# Designing a small binder for a uracil DNA glycosylase superfamily protein

How do you cover a surface that mixes backbone hydrogen-bonding groups, oily side chains and charged arginines? Burying the oily parts is favorable, but any polar group stripped of water needs a new partner. This is the problem posed by our target, a uracil DNA glycosylase superfamily protein from Pseudomonadota. All structures and binding effects here are computed, not measured in a laboratory.

Target sequence: MNKDSCSSLDSLLADVRACRACAPHLPLGPRPIVRAGADARILIVGQAPGARVHASGIPWDDASGDRLRNWLGIDAATFHDESRFAIIPMGFCYPGRGNGGDKPPRRECAQLWLDSLLGKLPDIQLTLLIGQYAQRHFLGASQGFAD

Starting minibinder, 94 residues: MKEFNLSPSNPEKVLRYLRRPRGNEFDIFVAPKGVEPTSIRAELEDGEVDVTFRFKIGDLEIPAPLDFSLSDPEEDEEIDEEDIEEFFEELEEE

The predicted pose of the binder on its target:
């Protein structure tokens, strides 16, 4: 098995994970939490890591993730298999707490990284858009078209 | 109601899921690219029709419920539209 074709994705992910662009705004410091293998056919785009995910470093390692996996009918081993799922939120770092919930995602990740990451995922056939930030980002252009 | 086309024969249609069960519920939208659903199931319960598309992706089967009565989210939880608008306006500035 030859995985040399995904070396540029691995380099991009290393750069993403070293990103400190939002450091002054992040109460627990930068910890970008993304997961992707070049062969993934399913993309999951959520809002941002929560505090528990920030602490563990594992995407969707919280109650919302339990519900998502149950909804999909899959176990954690399958969900975390990079050859099947890419997990790339709208904001890669825990943004902190606001009034009544987590703050909105940092916008910098979409500006700096999102298009580059998506360009390294040529096999995506199905995208799960979770929450209003993800849905508006990916569907906004089609909304103006579909009217 | 907004329609998004997700198939070659109707490319402007996009599947939309807005089911908000109580508790730890969230909205999921399933957007296929170049794949057709393998099955469609309709369930009638208490006067409501729930439609679910299913997609086979590799060895996985992914559900995509469809709600014909909604084109935008029905919100039990307040989402500040101005925060969302600000996020996307600022995104364009950079």

The binder's second strand pairs with the target's strand around T127 and L129. Binder F55, I57, L60 and I62 cover a neighboring hydrophobic patch, while its second helix reaches target Y133 and R136. Each mutant is compared with the parent, meaning the best design so far. Substitutions are always in the binder.

## A31→K

A31→K is expected to make a far stronger binder, and this mutant becomes the parent. Position 31, in the pairing strand, keeps its backbone hydrogen bond to target T127, and the lysine adds one to the backbone of target F138. Reaching a polar partner that alanine cannot may explain the gain, although the binder also repositions.

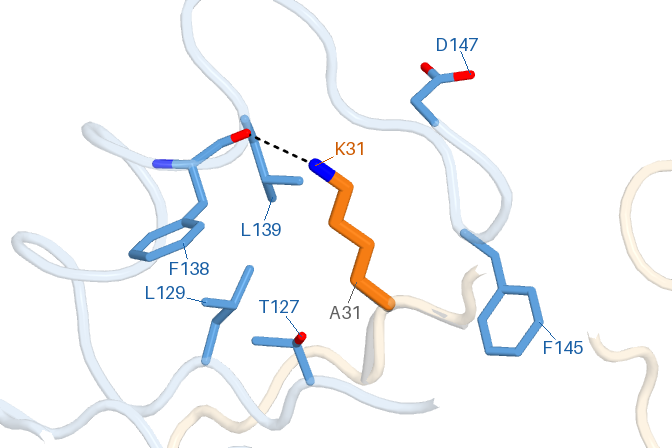
A31→K near target T127 and F138, with the old side chain gray, the new one orange and target residues blue. Here and below, any dashes link polar atoms that lie close in one sampled model; the description keeps to bonds found in a majority of the models.

## L15→Y

L15→Y ranks worse. Leucine in the first helix rests against target F145, whereas tyrosine finds no lasting partner and the binder shifts. The larger, more polar ring may fit this spot poorly.

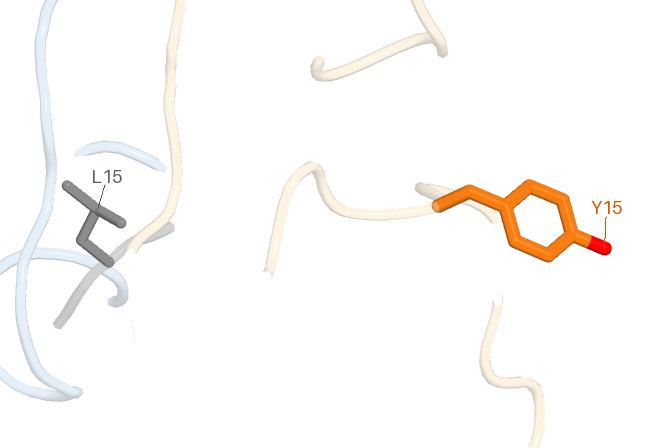
L15→Y, with the old binder laid onto the new pose and no target residue close enough to draw.

## N24→D + E25→S + V30→M + P32→I

This combination underperforms in silico. Loop positions 24 and 25 have no steady target contact before or after. In the strand, M30 extends to target W71, but position 32 trades target F145 for L126, and binder F55 loses its hold on that leucine. The cost cannot be assigned to one substitution.

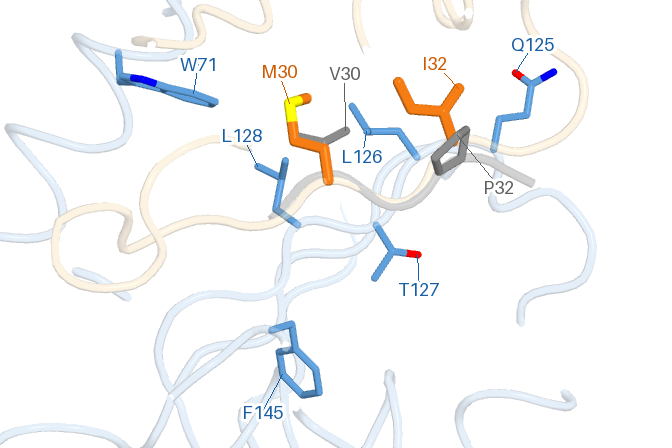
V30→M and P32→I near target W71, L126 and F145.

## L15→S + R20→E + D27→S + V35→I

The modelled interaction gets weaker. Binder S27 adds a hydrogen bond to target Q135, and I35 still touches target Q125. However, S15 gives up target F145 and E20 loses the hydrogen bond to target Q143, losses that may outweigh the gain.

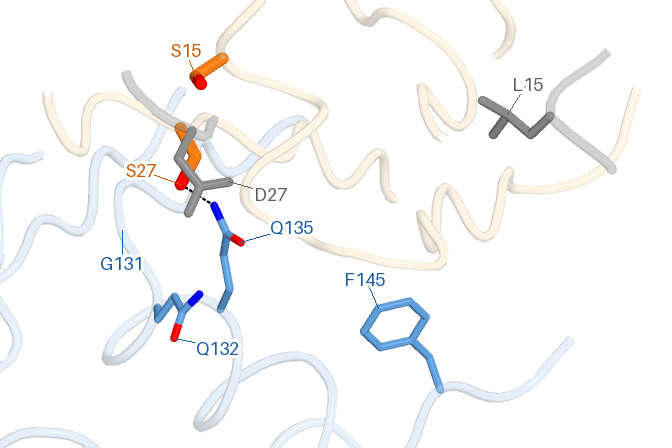
D27→S and L15→S near target G131, Q135 and F145.

## I28→R + V30→T + K31→H

These strand substitutions are together predicted to be harmful. Binder R28 still lies against target W71 and I130, but brings a charge to a hydrophobic spot. T30 loses target L128, and H31 lacks lysine's bond to target F138. Any of these could contribute.

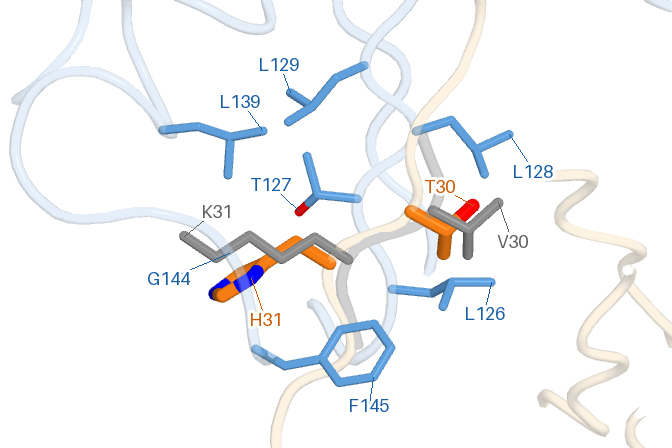
K31→H and V30→T near target L126, T127 and L128.

## L15→Y + K31→R + D59→E + L60→A

This mutant ranks far worse and has no reliably predicted binding arrangement. In the parent, binder D59 forms a salt bridge with target R84, and L60 covers target T78, R84 and F85. Alanine would cover less, but the contacts of L15 and K31 are also at stake, so the cause is unresolved.

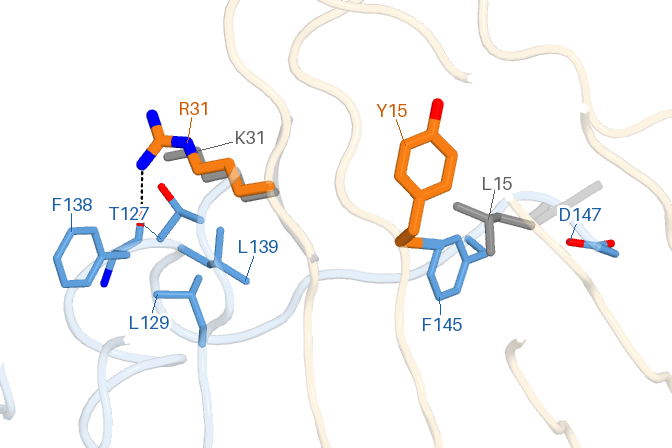
K31→R and L15→Y, with target T127, F138 and F145.

## P32→L

P32→L is expected to give a far weaker binder. The parent's proline, in the pairing strand, touches target F145, while the mutant cannot be placed with confidence. Proline's rigid ring may help shape the strand in this parent.

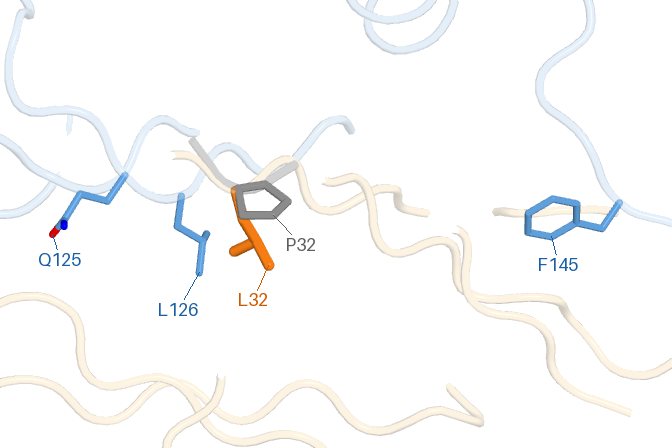
P32→L near target Q125, L126 and F145.

## F29→M

With F29→M, the modelled interaction gets much weaker. Methionine preserves the backbone bond to target L129 and still touches target Q135 and L139, but loses side-chain contact with L129 as the binder moves. In these surroundings, a flexible chain may fill the space less well than a ring.

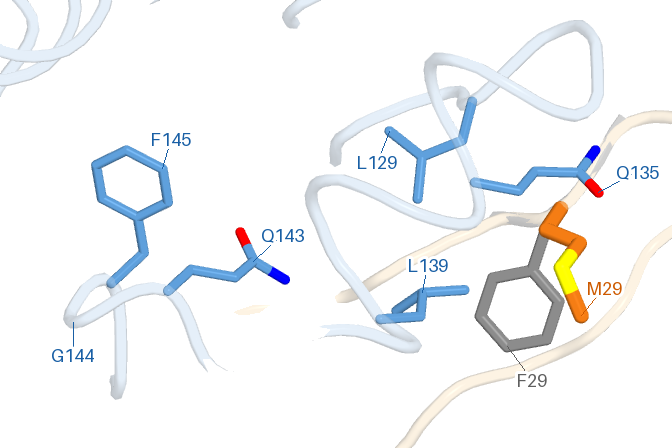
F29→M near target L129, Q135 and L139.

## R20→Y

R20→Y is predicted to be very harmful. The loop arginine hydrogen-bonds to target Q143, whereas tyrosine, like glutamate earlier, has no stable partner. Arginine's long reach may matter here, though the binder also settles differently.

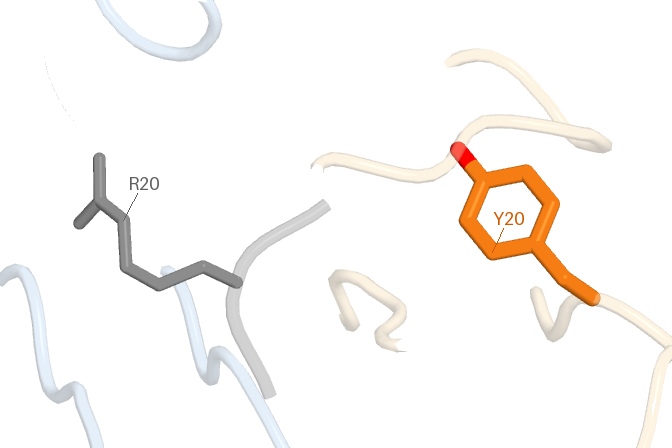
R20→Y, with the old binder laid onto the new pose and no target residue within drawing range.

## E25→L + F55→R + D59→R

This mutant underperforms badly in silico, with no dependable complex. Binder E25 had no steady contact to lose, but F55 lay against target L126 and F145, and D59 paired with target R84. The arginines would put charge on an oily patch and set like charges together, both plausible penalties.

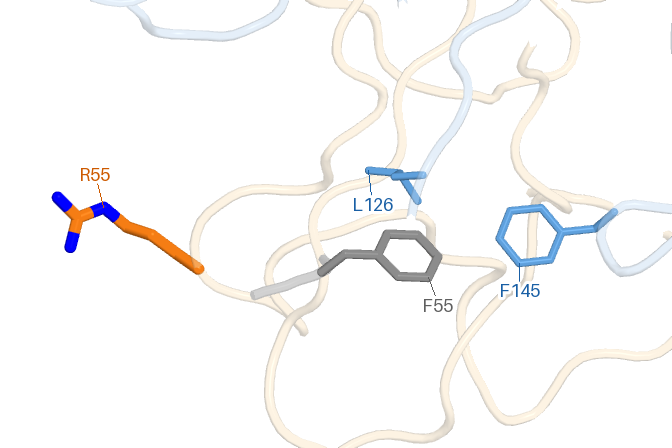
F55→R, with the mutant laid onto the parent's pose near target L126 and F145.

## L15→V + F29→Y + K31→I

The combination ranks worse. Binder Y29 keeps phenylalanine's contacts and adds target F145, while V15 loses that same ring. I31 touches target L129 but cannot supply lysine's hydrogen bond to target F138. The new hydrophobic contacts apparently do not compensate.

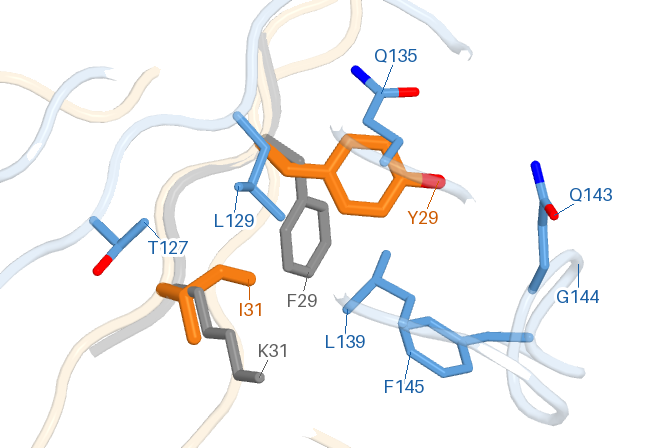
F29→Y and K31→I near target L129, L139 and F145.

## F26→M + G58→A + D59→T

These loop substitutions are expected to yield a far weaker binder, and its placement is uncertain. Previously, binder F26 leaned on target R67, G58 grazed target R41, and D59 paired with target R84. Threonine cannot form that salt bridge, but its effect is not isolated.

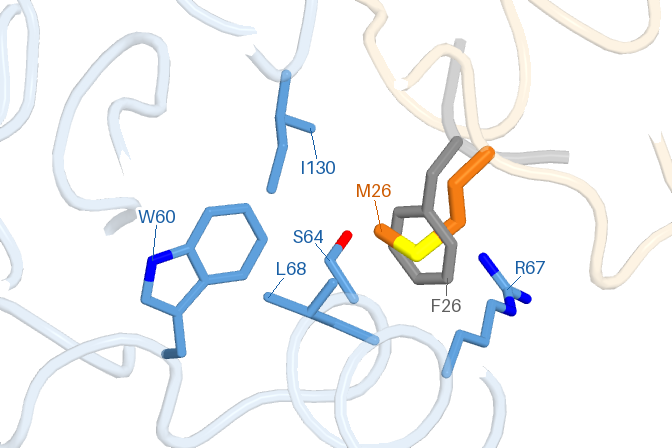
F26→M near target W60, R67 and I130.

## D27→E + G58→D + P63→A

This mutant greatly outperforms the parent in silico and replaces it. Binder E27, longer than aspartate, forms a salt bridge with target R67 and touches W71 while keeping its backbone bond to G131. D58 turns a glancing contact with target R41 into a salt bridge.

A63 gains a backbone hydrogen bond to target L72, plausibly because alanine has the amide hydrogen that proline lacks. The binder shifts and loses some contact with target L126 and L129. The new polar pairings probably outweigh this, but none can take sole credit.

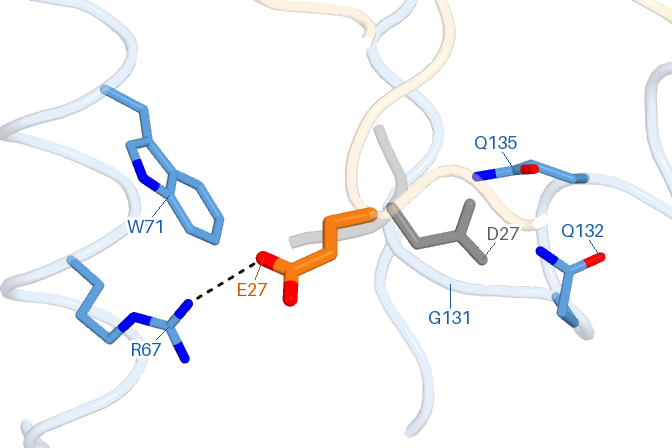
D27→E near target R67, W71 and G131.

## F26→Y + E27→A + F55→N

The modelled interaction gets far weaker, and no trustworthy arrangement emerges. Binder F26 had bonded to target Q135 through its backbone, which tyrosine could in principle do too. Likelier problems are that A27 cannot pair with target R67 and polar N55 is a poor match for target L126.

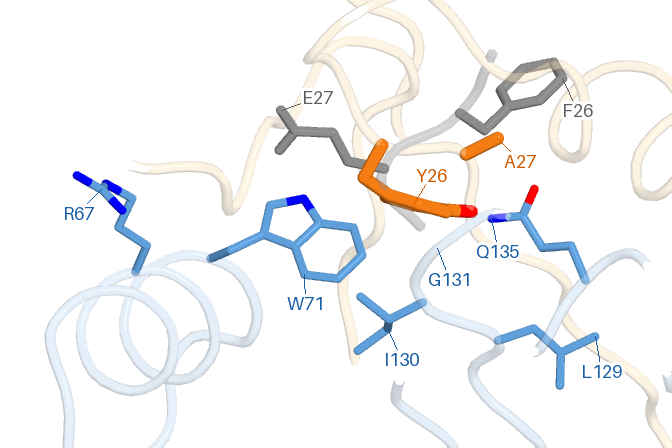
E27→A and F26→Y near target R67, W71 and Q135.

## I79→E

I79→E ranks far worse. Neither side chain at this loop position steadily touches the target, so direct contacts do not explain the result. The effect may be indirect, since the binder moves and its R19 loses contact with target L139.

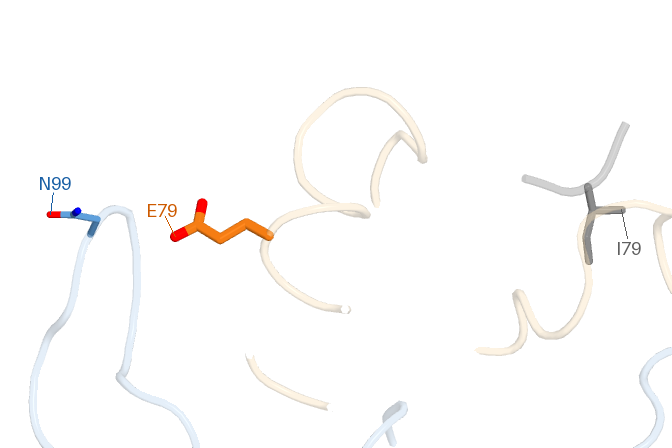
I79→E, with the old binder laid onto the new pose near target N99.

## R19→W + F26→P + F29→M + P32→L

Together these are predicted to be helpful, and they are carried forward. Binder W19 gives up arginine's bonds to the backbone of target L139 and G140, but hydrogen-bonds to Q135 and lies against L139 and F145. P26 keeps the backbone bond to target Q135.

Binder M29, L15 and R16 also pick up target F145. L32, freed of proline's ring, makes backbone bonds with target F145 and D147. F29→M and P32→L each ranked far worse alone in an earlier parent, so their value seems to depend on their neighbors.

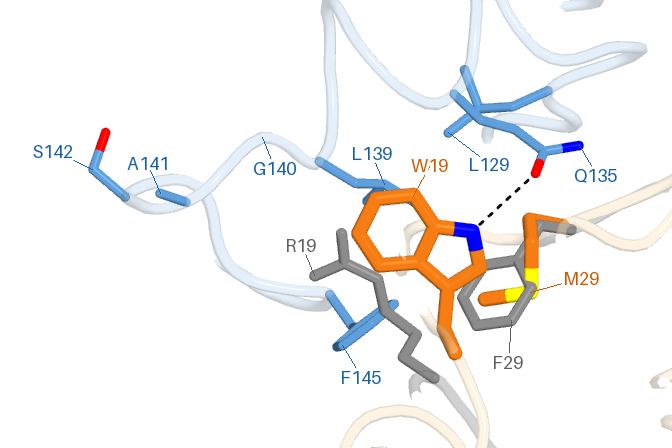
F29→M and R19→W near target Q135, L139 and F145.

## I28→L

I28→L underperforms severely in silico. Leucine keeps target W71 but exchanges I130 for L128. The binder shifts, its L15 and R16 leave target F145, and W19 loses its hydrogen bond. Isoleucine's branching near the backbone may help hold the strand in place.

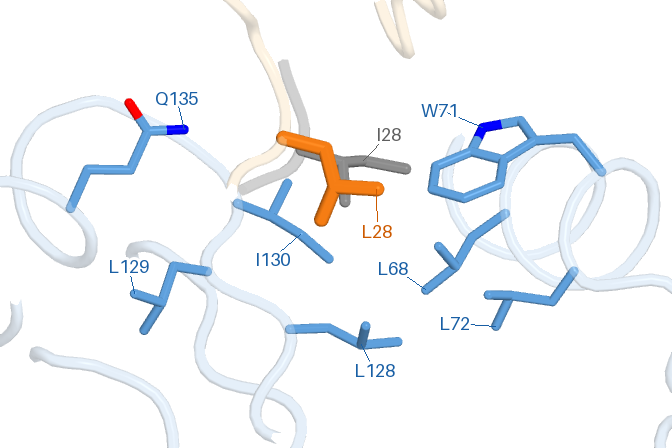
I28→L near target W71, L128 and I130.

## R16→W

R16→W is expected to produce a much weaker binder. Arginine in the first helix lies against target F145, while the tryptophan mutant has no credible placement. Its rigid bulk may crowd a ring that is already surrounded.

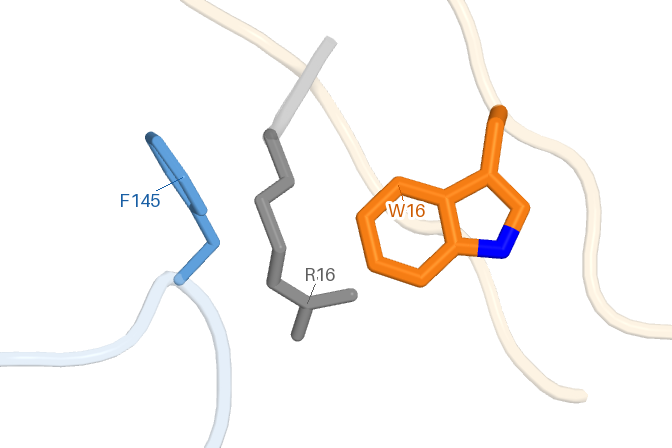
R16→W, with the mutant laid onto the parent's pose beside target F145.

## The final design

The best design carries A31→K + D27→E + G58→D + P63→A + R19→W + F26→P + F29→M + P32→L. It ranks far better than the start, with a confidently predicted interface.

Final sequence: MKEFNLSPSNPEKVLRYLWRPRGNEPEIMVKLKGVEPTSIRAELEDGEVDVTFRFKIDDLEIAAPLDFSLSDPEEDEEIDEEDIEEFFEELEEE

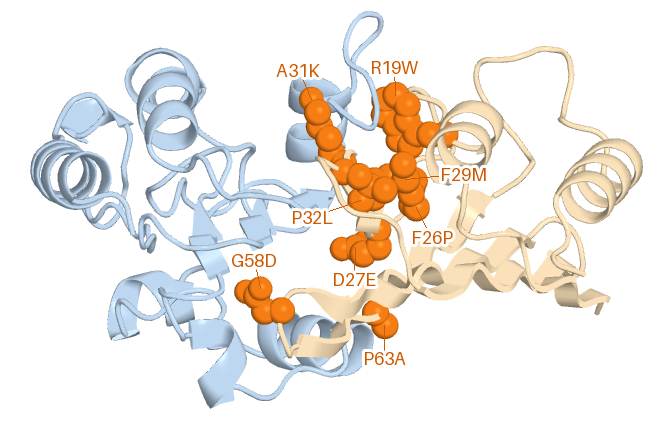
The final complex, with the target pale blue, the binder pale orange and side chains that differ from the start as orange spheres.

## What this target wants

The predictions favor a backbone-paired core, with binder positions 27, 29, 31 and 33 bonding to target G131, L129, T127 and Q125. Non-proline residues at 32 and 63 extend the bonding in the final design. Isoleucine suits position 28, against target W71 and I130. Lysine is favored at 31, though it ends up against target F145 without its earlier bond to F138.

Around this core, the models favor enclosing target F145 with binder L15, R16, W19 and M29. They also favor hydrophobic residues at 55, 57, 60 and 62 over target L126, I42 and F85, and acids at 58 and 59 facing target R41 and R84. E27 touches target W71, but its salt bridge to R67 does not persist.

The predictions argue against tyrosine at 15 or 20, leucine at 28, tryptophan at 16 and glutamate at 79. Polar residues at 55 and replacements for D59 also look unfavorable, although they were tested only in combinations. Positions 29 and 32 are best judged together with their neighbors.